# Edits to a nanobody against a Streptomyces helix-turn-helix regulator

The target was a helix-turn-helix transcriptional regulator from Streptomyces, or possibly one domain of it. Its site ran from a loop through a short strand into a helix, with a second helix nearby. All structures and outcomes here are model predictions, and experiments might show different effects on binding.

Target sequence: MTTLSLMAPHVYALYREAADRRRPPVRLTLRELEVLRCVARGMTTPQIAEQLVVSRSTVRKHLENAFSRLGVSSRTAALARVFPEHDAP

Starting nanobody: DVQLQASGGGSVQAGGSLRLSCVASQNLAPSAELGWYRQVPGSQRERVALILNPILFYAGSVEGRFTISRDNAKNSIYLQMNNLKPEDSAVYYCRAADEREYWGQGTQVTVSS

Computed backbone of the complex, before any changes:
Amino acid sequence: MTTLSLMAPHVYALYREAADRRRPPVRLTLRELEVLRCVARGMTTPQIAEQLVVSRSTVRKHLENAFSRLGVSSRTAALARVFPEHDAP
Amino acid sequence: DVQLQASGGGSVQAGGSLRLSCVASQNLAPSAELGWYRQVPGSQRERVALILNPILFYAGSVEGRFTISRDNAKNSIYLQMNNLKPEDSAVYYCRAADEREYWGQGTQVTVSS
């Protein structure tokens, strides 16, 4: 059982910050960002392809690449990683 | 208001490197979208690299050659540009956006063959 819930909240925040600084940042292409923003607006694959003037298969490939680099397997998870809710304390 | 000051441009030969700097007059929100854009006269400004913390985004044409980074202690955004090509010549602008959008004044990059 590996859980950070055993730490006091402020200690957990400091630990997570230090760990994040040691990990290489995830890198995506700007095309992948454009696709993800369209997905966040609720656009379908055909609508995204039309707006970005690319094929539907190209849109799907961008999403597959983004999911792989983000370590996620769904649109919802990808959006949560890239566009988190802004709940600042 | 936040003011952004861009610097580090210049002239280099193809294959060379430059490092652009952009200093903000105030701390920027952790959630701010930070980036570098470039523009050739007569064309629209295009995105080069962005930070949506902690994720970095790059134009395909600069992938593997350019690196965007942020130094919170210095309120600064950087663009390290390696293996420069003549098509990278442009005025480079830094941008910061959260509730409002701020732009730097631009710094010229010229790459000769």
């Amino acid at each position: 059982m590996t859980t950070l819930s055993l730490m006091a909240p402020h200690v957990y925040a400091l630990y997570r910050e230090a760990a994040d600084r040691r990990r290489p940042p995830v890198r995506l292409t700007l095309r992948e960002l454009e696709v993800l923003r369209c997905v966040a607006r609720g656009m379908t694959t055909p609508q995204i392809a039309e707006q970005l003037v690319v094929s539907r298969s190209t849109v799907r490939k961008h999403l597959e690449n983004a999911f792989s680099r983000l370590g996620v397997s769904s649109r919802t998870a990808a959006l949560a990683r890239v566009f988190p809710e802004h709940d600042a304390p | 208001d936040v003011q952004l000051q861009a610097s580090g441009g210049g002239s280099v030969q193809a294959g060379g490197s430059l490092r652009l700097s952009c200093v903000a007059s105030q701390n920027l929100a952790p959630s701010a979208e930070l980036g570098w854009y470039r523009q050739v006269p007569g064309s629209q400004r295009e995105r080069v690299a962005l930070i949506l913390n902690p994720i970095l985004f790059y134009a395909g044409s600069v992938e593997g050659r350019f690196t965007i980074s942020r130094d919170n202690a210095k309120n600064s955004i950087y663009l390290q540009m390696n293996n420069l090509k003549p098509e990278d010549s442009a005025v480079y602008y830094c941008r910061a956006a959260d509730e409002r959008e701020y732009w730097g004044q631009g710094t010229q990059v010229t790459v000769s063959s």

Residues are numbered sequentially along each chain, not by an antibody scheme. In the starting design, binder CDR2 residues Leu56 and Tyr58 made backbone hydrogen bonds with target Val26, Leu28 and Leu30. Binder Leu50, Leu52, Ile55 and Phe57 lay against nonpolar side chains. Binder Glu33 formed a salt bridge with target Arg37, and framework Arg47 formed one with target Glu34. Each trial edited the parent, the best design up to that point.

Trial 1. The edit was histidine in place of Tyr58, whose side chain rested on target Arg27 while its backbone bonded to target Leu28 and Leu30. Predicted affinity decreased, and the variant could not be placed with confidence. The smaller, more polar ring may have covered the arginine less well.

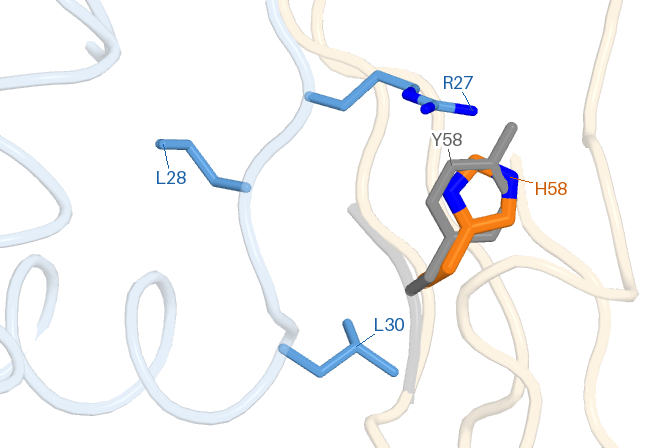
Histidine in place of Tyr58, overlaid on the parent's pose near target Arg27, Leu28 and Leu30, with the old side chain gray, the new one orange and target residues blue. Dashes in these pictures mark polar contacts in a single prediction; only those that persist from model to model count as bonds in the text.

Trial 2. The binder received serine in place of Ala32, which had no stable target contact, and arginine in place of Leu52, which touched target Leu33. Predicted binding was stronger, and the variant became the parent. Arg52 formed a salt bridge with target Glu85, hydrogen-bonded to the backbone of target Val82 and lay against target Phe83, although it also approached the like-charged target Arg37. Ser32 made no steady contact. The arginine's reach and charge offer the likelier explanation, but the edits were not separated.

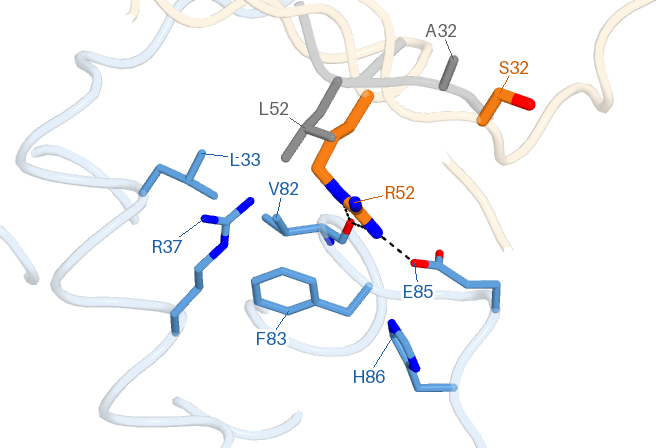
Arginine in place of Leu52 and serine in place of Ala32, with target Leu33, Arg37, Val82, Phe83 and Glu85.

Trial 3. Phenylalanine in place of Arg52 was paired with tyrosine in place of Ala59. The arginine had engaged target Val82, Phe83 and Glu85, while the alanine only grazed target Leu30. Predicted affinity fell sharply, with no reliable pose. Phenylalanine can supply neither a salt bridge nor a side-chain hydrogen bond, though the added bulk at 59 may also have contributed.

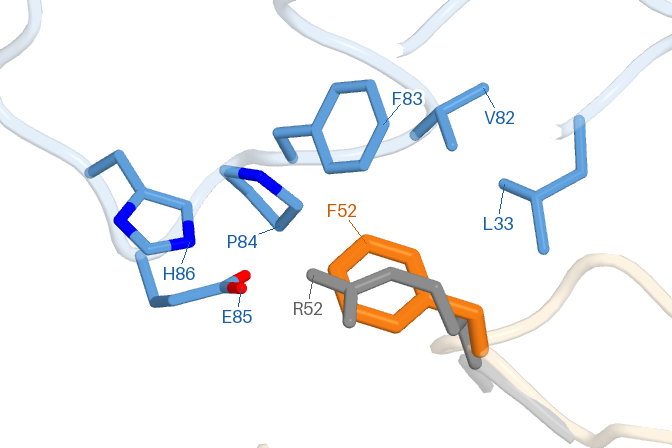
Phenylalanine in place of Arg52, overlaid on the parent's pose near target Val82, Phe83 and Glu85.

Trial 4. The edits were proline in place of Arg52, the partner of target Glu85, and phenylalanine in place of Tyr58, which lay on target Arg27. The variant scored far below the parent, and its position was uncertain. Proline removes the charge and constrains the backbone, so it may have distorted CDR2. The effect of losing the tyrosine hydroxyl could not be judged separately.

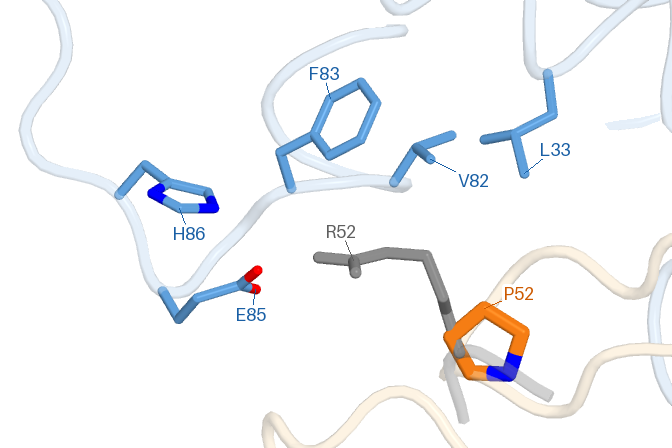
Proline in place of Arg52, overlaid on the parent's pose beside target Val82, Phe83 and Glu85.

Trial 5. Arginine in place of Tyr58 changed the side chain next to target Arg27. By the model, this variant was much less likely to bind, and no dependable complex emerged. Two positive charges side by side probably repelled each other where a neutral ring had been accommodated.

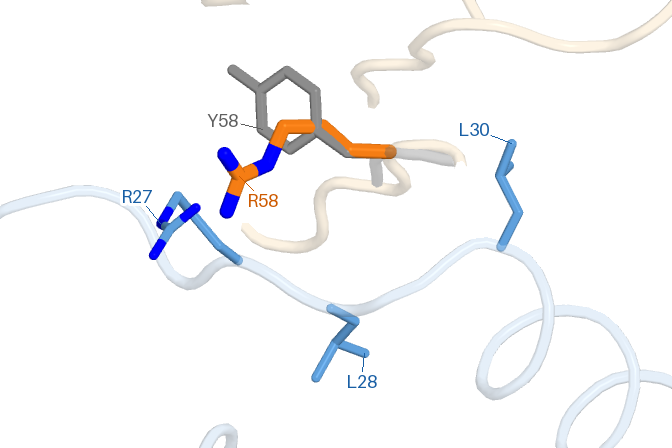
Arginine in place of Tyr58, overlaid on the parent's pose with target Arg27, Leu28 and Leu30.

Trial 6. This trial combined asparagine in place of Ser31, which had no lasting target contact, with glycine in place of Tyr58, which touched target Arg27 and bonded to the strand region. Predicted binding was weaker. Asn31 hydrogen-bonded to target Glu85, and binder Ala59 now met target Arg27. Gly58 kept the backbone bond to target Leu28, but both that bond's neighbour at target Leu30 and binder Phe57's contact with Leu30 were lost. Glycine's flexibility may have loosened this end of the pairing.

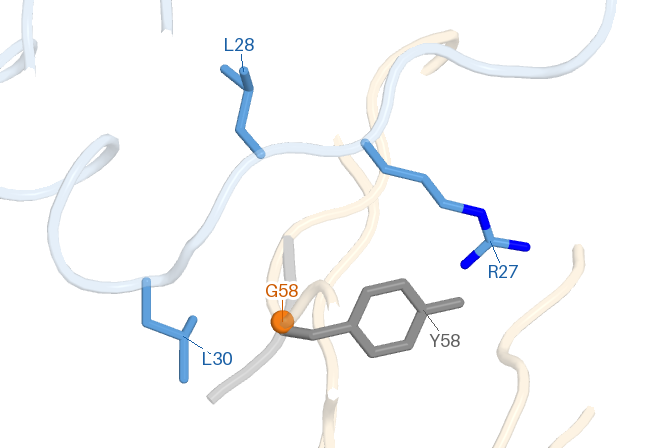
Glycine in place of Tyr58, with target Arg27, Leu28 and Leu30.

Trial 7. The variant carried isoleucine in place of Pro30, which had no steady target partner, and tryptophan in place of Leu56. That leucine touched target Pro25 and Arg27 and made backbone bonds to target Val26 and Leu28. Predicted affinity decreased greatly, and the pose was unresolved. The large indole may have crowded the paired backbones, or the CDR1 edit may have reshaped its loop.

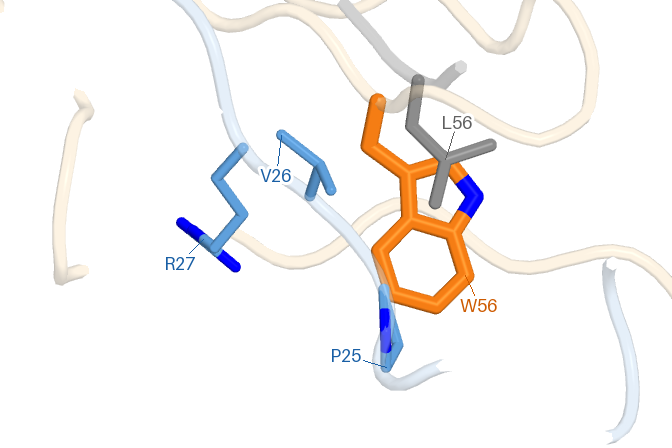
Tryptophan in place of Leu56, beside target Pro25, Val26 and Arg27.

Trial 8. Tyrosine in place of Leu56, over target Pro25 and Arg27, came with tyrosine in place of Ala59, at the edge of target Leu30. Predicted binding was much weaker, without a trustworthy pose. Two added rings flanking the paired segment may have been too bulky, but their individual effects are unknown.

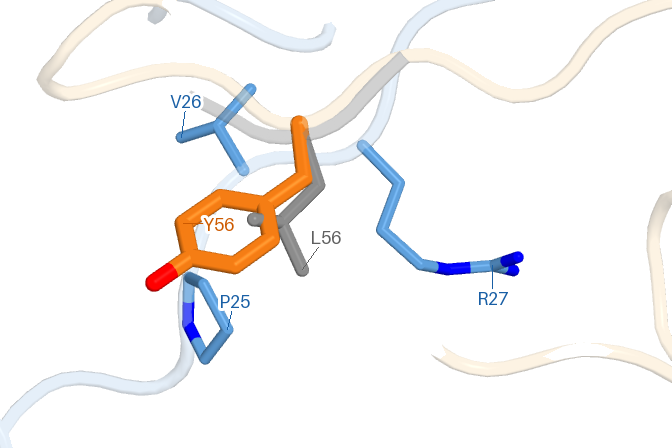
Tyrosine in place of Leu56, overlaid on the parent's pose near target Pro25, Val26 and Arg27.

Trial 9. The binder received valine in place of Phe57, which covered target Leu28, Leu30 and Leu33, and proline in place of Tyr58, the neighbour of target Arg27. It scored far below the parent and had no well-defined placement. Valine would cover less of the leucine patch, and proline lacks the amide hydrogen used in backbone pairing. Either could account for the loss.

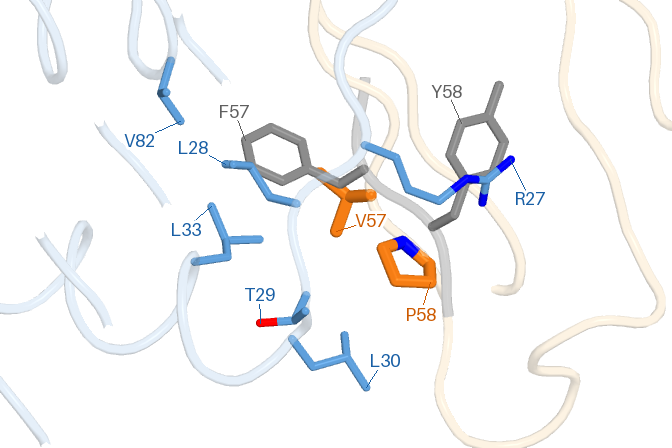
Valine in place of Phe57 and proline in place of Tyr58, with target Arg27, Leu28, Leu30 and Leu33.

Trial 10. The sole edit was tyrosine in place of Phe57, the ring on target Leu28, Leu30 and Leu33. Predicted affinity fell. Tyr57 touched the same leucines, so the contacts alone did not explain the result. A likely cost was placing a hydroxyl in nonpolar surroundings without a hydrogen-bond partner.

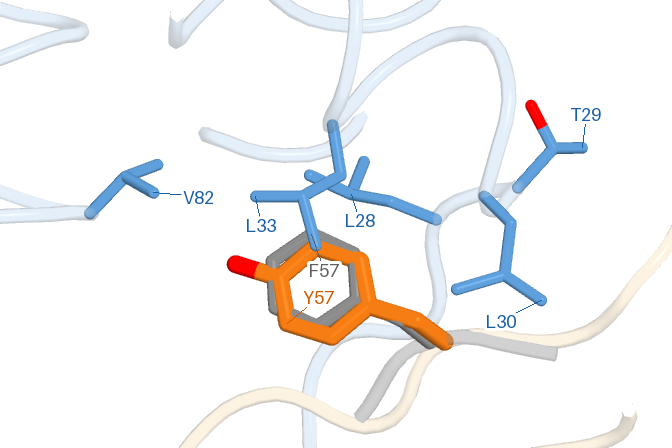
Tyrosine in place of Phe57, among target Leu28, Leu30 and Leu33.

Trial 11. Isoleucine in place of Arg52 altered the residue that reached target Val82, Phe83 and Glu85. The variant was far less likely to bind, by the model, and could not be confidently positioned. This single edit showed that the parent depended on Arg52, probably because a short nonpolar chain cannot reproduce its salt bridge and hydrogen bond.

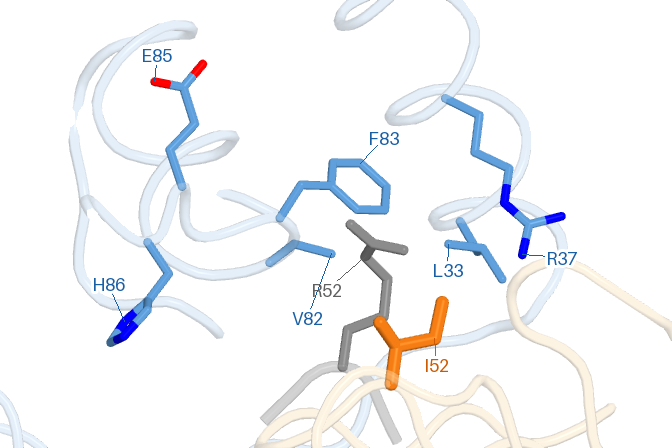
Isoleucine in place of Arg52, with target Leu33, Val82, Phe83 and Glu85.

Trial 12. Valine in place of Ile55 accompanied glutamate in place of Phe57. The isoleucine had nestled among target Val26, Leu28, Leu70, Arg81 and Val82, and the phenylalanine had covered the leucine patch. Predicted affinity fell steeply, leaving no credible pose. Burying a carboxylate among leucines is usually costly, and valine may also have underfilled the adjacent hollow.

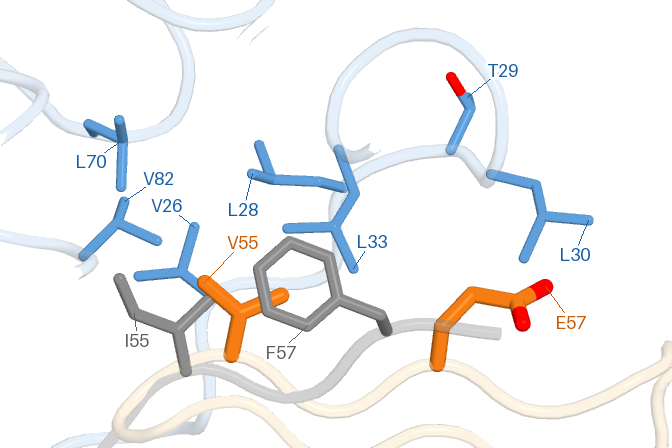
Valine in place of Ile55 and glutamate in place of Phe57, with target Val26, Leu28, Leu30, Leu33, Leu70 and Val82.

Trial 13. Phenylalanine in place of Ser31, which made no steady contact, was combined with isoleucine in place of Arg52, the link to target Val82, Phe83 and Glu85. The variant scored below the parent. Ile52 touched only target Leu33, as the original leucine had, and binder Leu56 lost target Arg27. The missing polar bonds probably explain the decline. It was smaller than with Ile52 alone, for unclear reasons, since Phe31 found no stable partner.

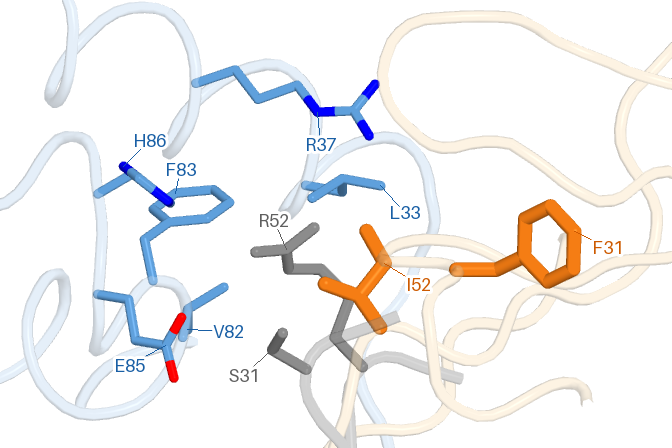
Isoleucine in place of Arg52 and phenylalanine in place of Ser31, with target Leu33, Val82, Phe83 and Glu85.

Trial 14. The edits were methionine in place of Arg52, which paired with target Glu85, and valine in place of Ile55, which sat among target Val26, Leu28, Leu70, Arg81 and Val82. Predicted binding was far weaker, and the model settled on no pose. Methionine offers length without charge, and valine is a carbon shorter than isoleucine, so both polar and nonpolar contacts may have suffered.

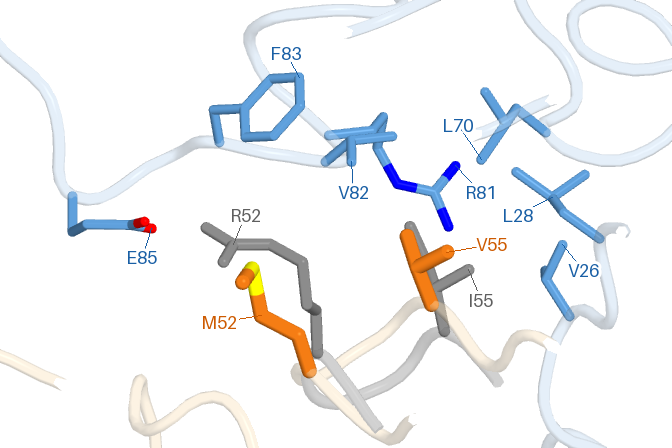
Valine in place of Ile55 and methionine in place of Arg52, overlaid on the parent's pose near target Val26, Leu28, Leu70, Val82 and Glu85.

Trial 15. The variant had valine in place of Leu50, which touched target Leu30, and glutamine in place of Tyr58, which touched target Arg27. Predicted affinity decreased substantially, with no reliable placement. Valine may have fallen short of the leucine, while glutamine offers no ring for the arginine to rest on.

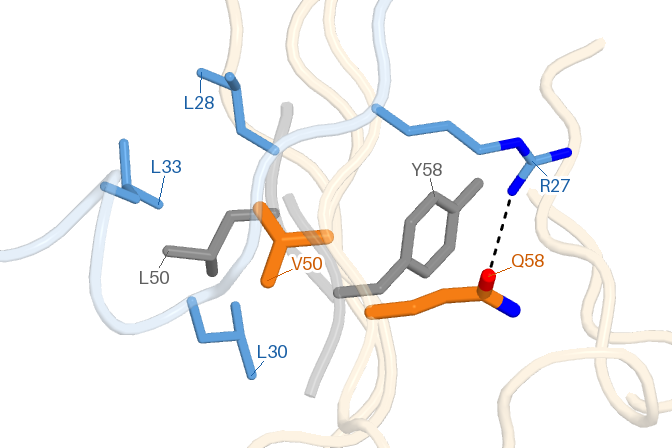
Glutamine in place of Tyr58 and valine in place of Leu50, with target Arg27, Leu28, Leu30 and Leu33.

Trial 16. The binder received leucine in place of Ala29, which had no stable target contact, and glycine in place of Pro54, which brushed target Pro25 and Val26. Predicted affinity rose sharply, and the variant became the parent. Leu29 had no steady contact and Gly54 only skimmed target Pro25, but nearby residues gained partners. Binder Asn53 hydrogen-bonded to the backbone of target Arg81 and lay against target Pro84, and binder Arg52 added side-chain packing with target Val82. Glycine may have freed the CDR2 turn to settle closer, although a contribution from Leu29 cannot be excluded.

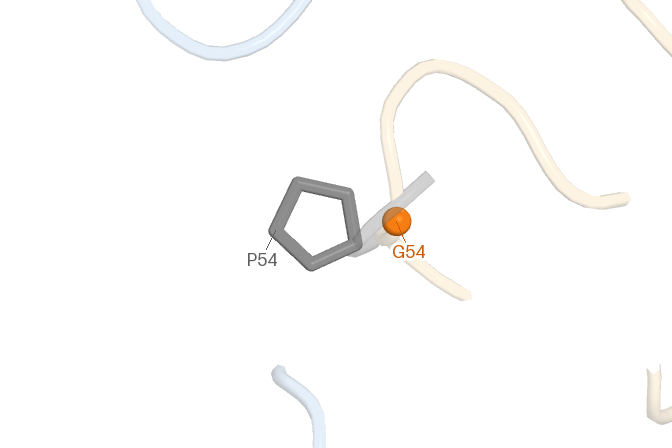
Glycine in place of Pro54, with no target residue near enough to be drawn.

Trial 17. Tryptophan in place of Phe57, then touching target Leu28 and Leu33, was paired with phenylalanine in place of Tyr58, on target Arg27. The model made this variant much less likely to bind and gave it no confident position. Both residues stayed aromatic, which suggests that ring size at 57, the hydroxyl at 58, or both mattered.

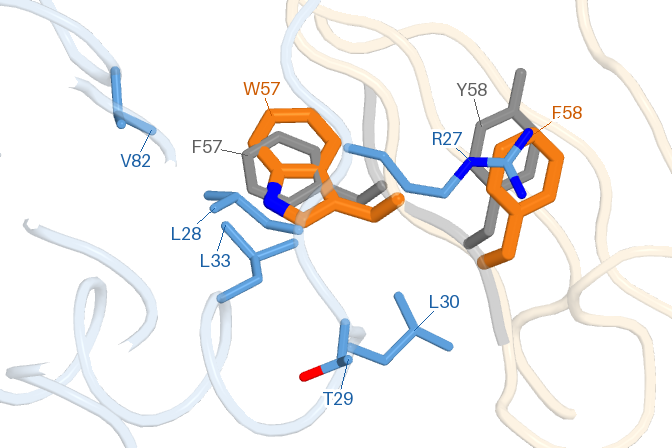
Tryptophan in place of Phe57 and phenylalanine in place of Tyr58, with target Arg27, Leu28, Leu30 and Leu33.

Trial 18. The edits were tryptophan in place of Arg52, which engaged target Val82, Phe83 and Glu85, and tyrosine in place of Leu56, which touched target Pro25 and Arg27. The variant scored far below the parent. Trp52 retained only target Phe83, and Tyr56 kept its backbone bonds and target Pro25 but lost Arg27. Binder Asn53's hydrogen bond moved from target Arg81 to Val82, and binder Arg47 lost its salt bridge with target Glu34. The larger rings apparently shifted the interface, which lost two ion pairs.

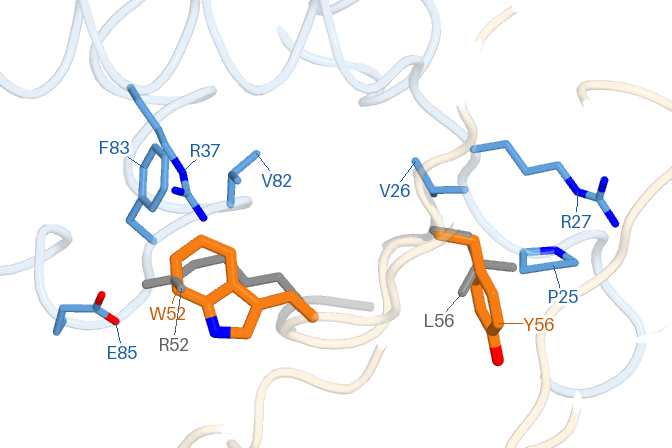
Tyrosine in place of Leu56 and tryptophan in place of Arg52, with target Pro25, Arg27, Val82, Phe83 and Glu85.

Trial 19. The edit was arginine in place of Pro30, a CDR1 residue with no steady target contact. Predicted affinity increased, and the edit was kept. Arg30 also had no stable partner, and binder Arg52 lost its packing against target Val82 while keeping the hydrogen bond. These contacts did not explain the gain, which may reflect a change in loop shape or charge.

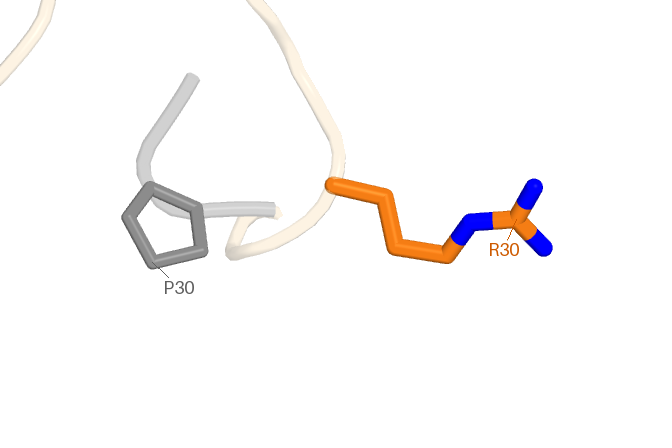
Arginine in place of Pro30, with the parent overlaid on the new pose and no target residue near enough to be drawn.

The design from trial 19 was the best overall, with a confidently modelled interface and predicted binding far stronger than at the start. It carried Leu29, Arg30, Ser32, Arg52 and Gly54.

Final nanobody: DVQLQASGGGSVQAGGSLRLSCVASQNLLRSSELGWYRQVPGSQRERVALIRNGILFYAGSVEGRFTISRDNAKNSIYLQMNNLKPEDSAVYYCRAADEREYWGQGTQVTVSS

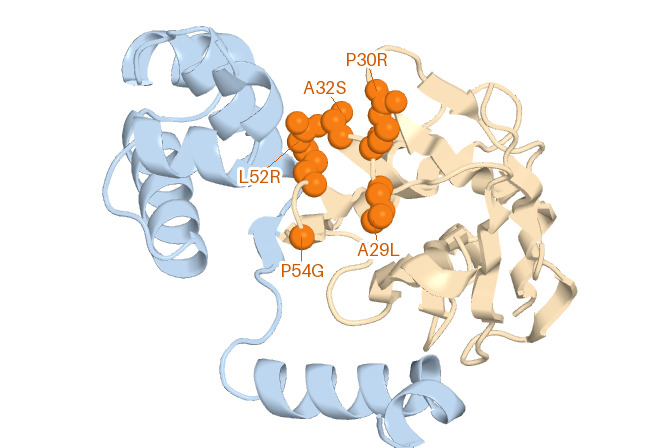
The final complex, with the target pale blue, the binder pale orange and side chains that differ from the start as orange spheres.

The predictions favor a binder whose CDR2 backbone, at positions 56 and 58, pairs with target Val26, Leu28 and Leu30. On the nonpolar face they favor Ile55 in the hollow around target Val26, Leu28, Leu70 and Val82, a plain phenyl ring at 57 on the leucine patch, and Leu50 beside target Leu30. On the other face they favor Leu56 and Tyr58 next to target Arg27. The evidence for positions 50, 55 and 56 came only from paired edits.

Around this core, the predictions favor a long, positive side chain at 52 that reaches target Glu85 and the Val82 backbone, with Asn53 bonding to the backbone of target Arg81. The salt bridges from binder Glu33 to target Arg37 and from binder Arg47 to target Glu34 remained in the best design, though neither binder residue was edited. Gly54 together with Leu29, and then Arg30, appeared to help indirectly.

The predictions argue against nonpolar residues at 52, polar groups at 57, and histidine or arginine at 58. Variants with bulky rings at 56 or 59, or proline at 52 or 58, also fared poorly, although each carried a second edit.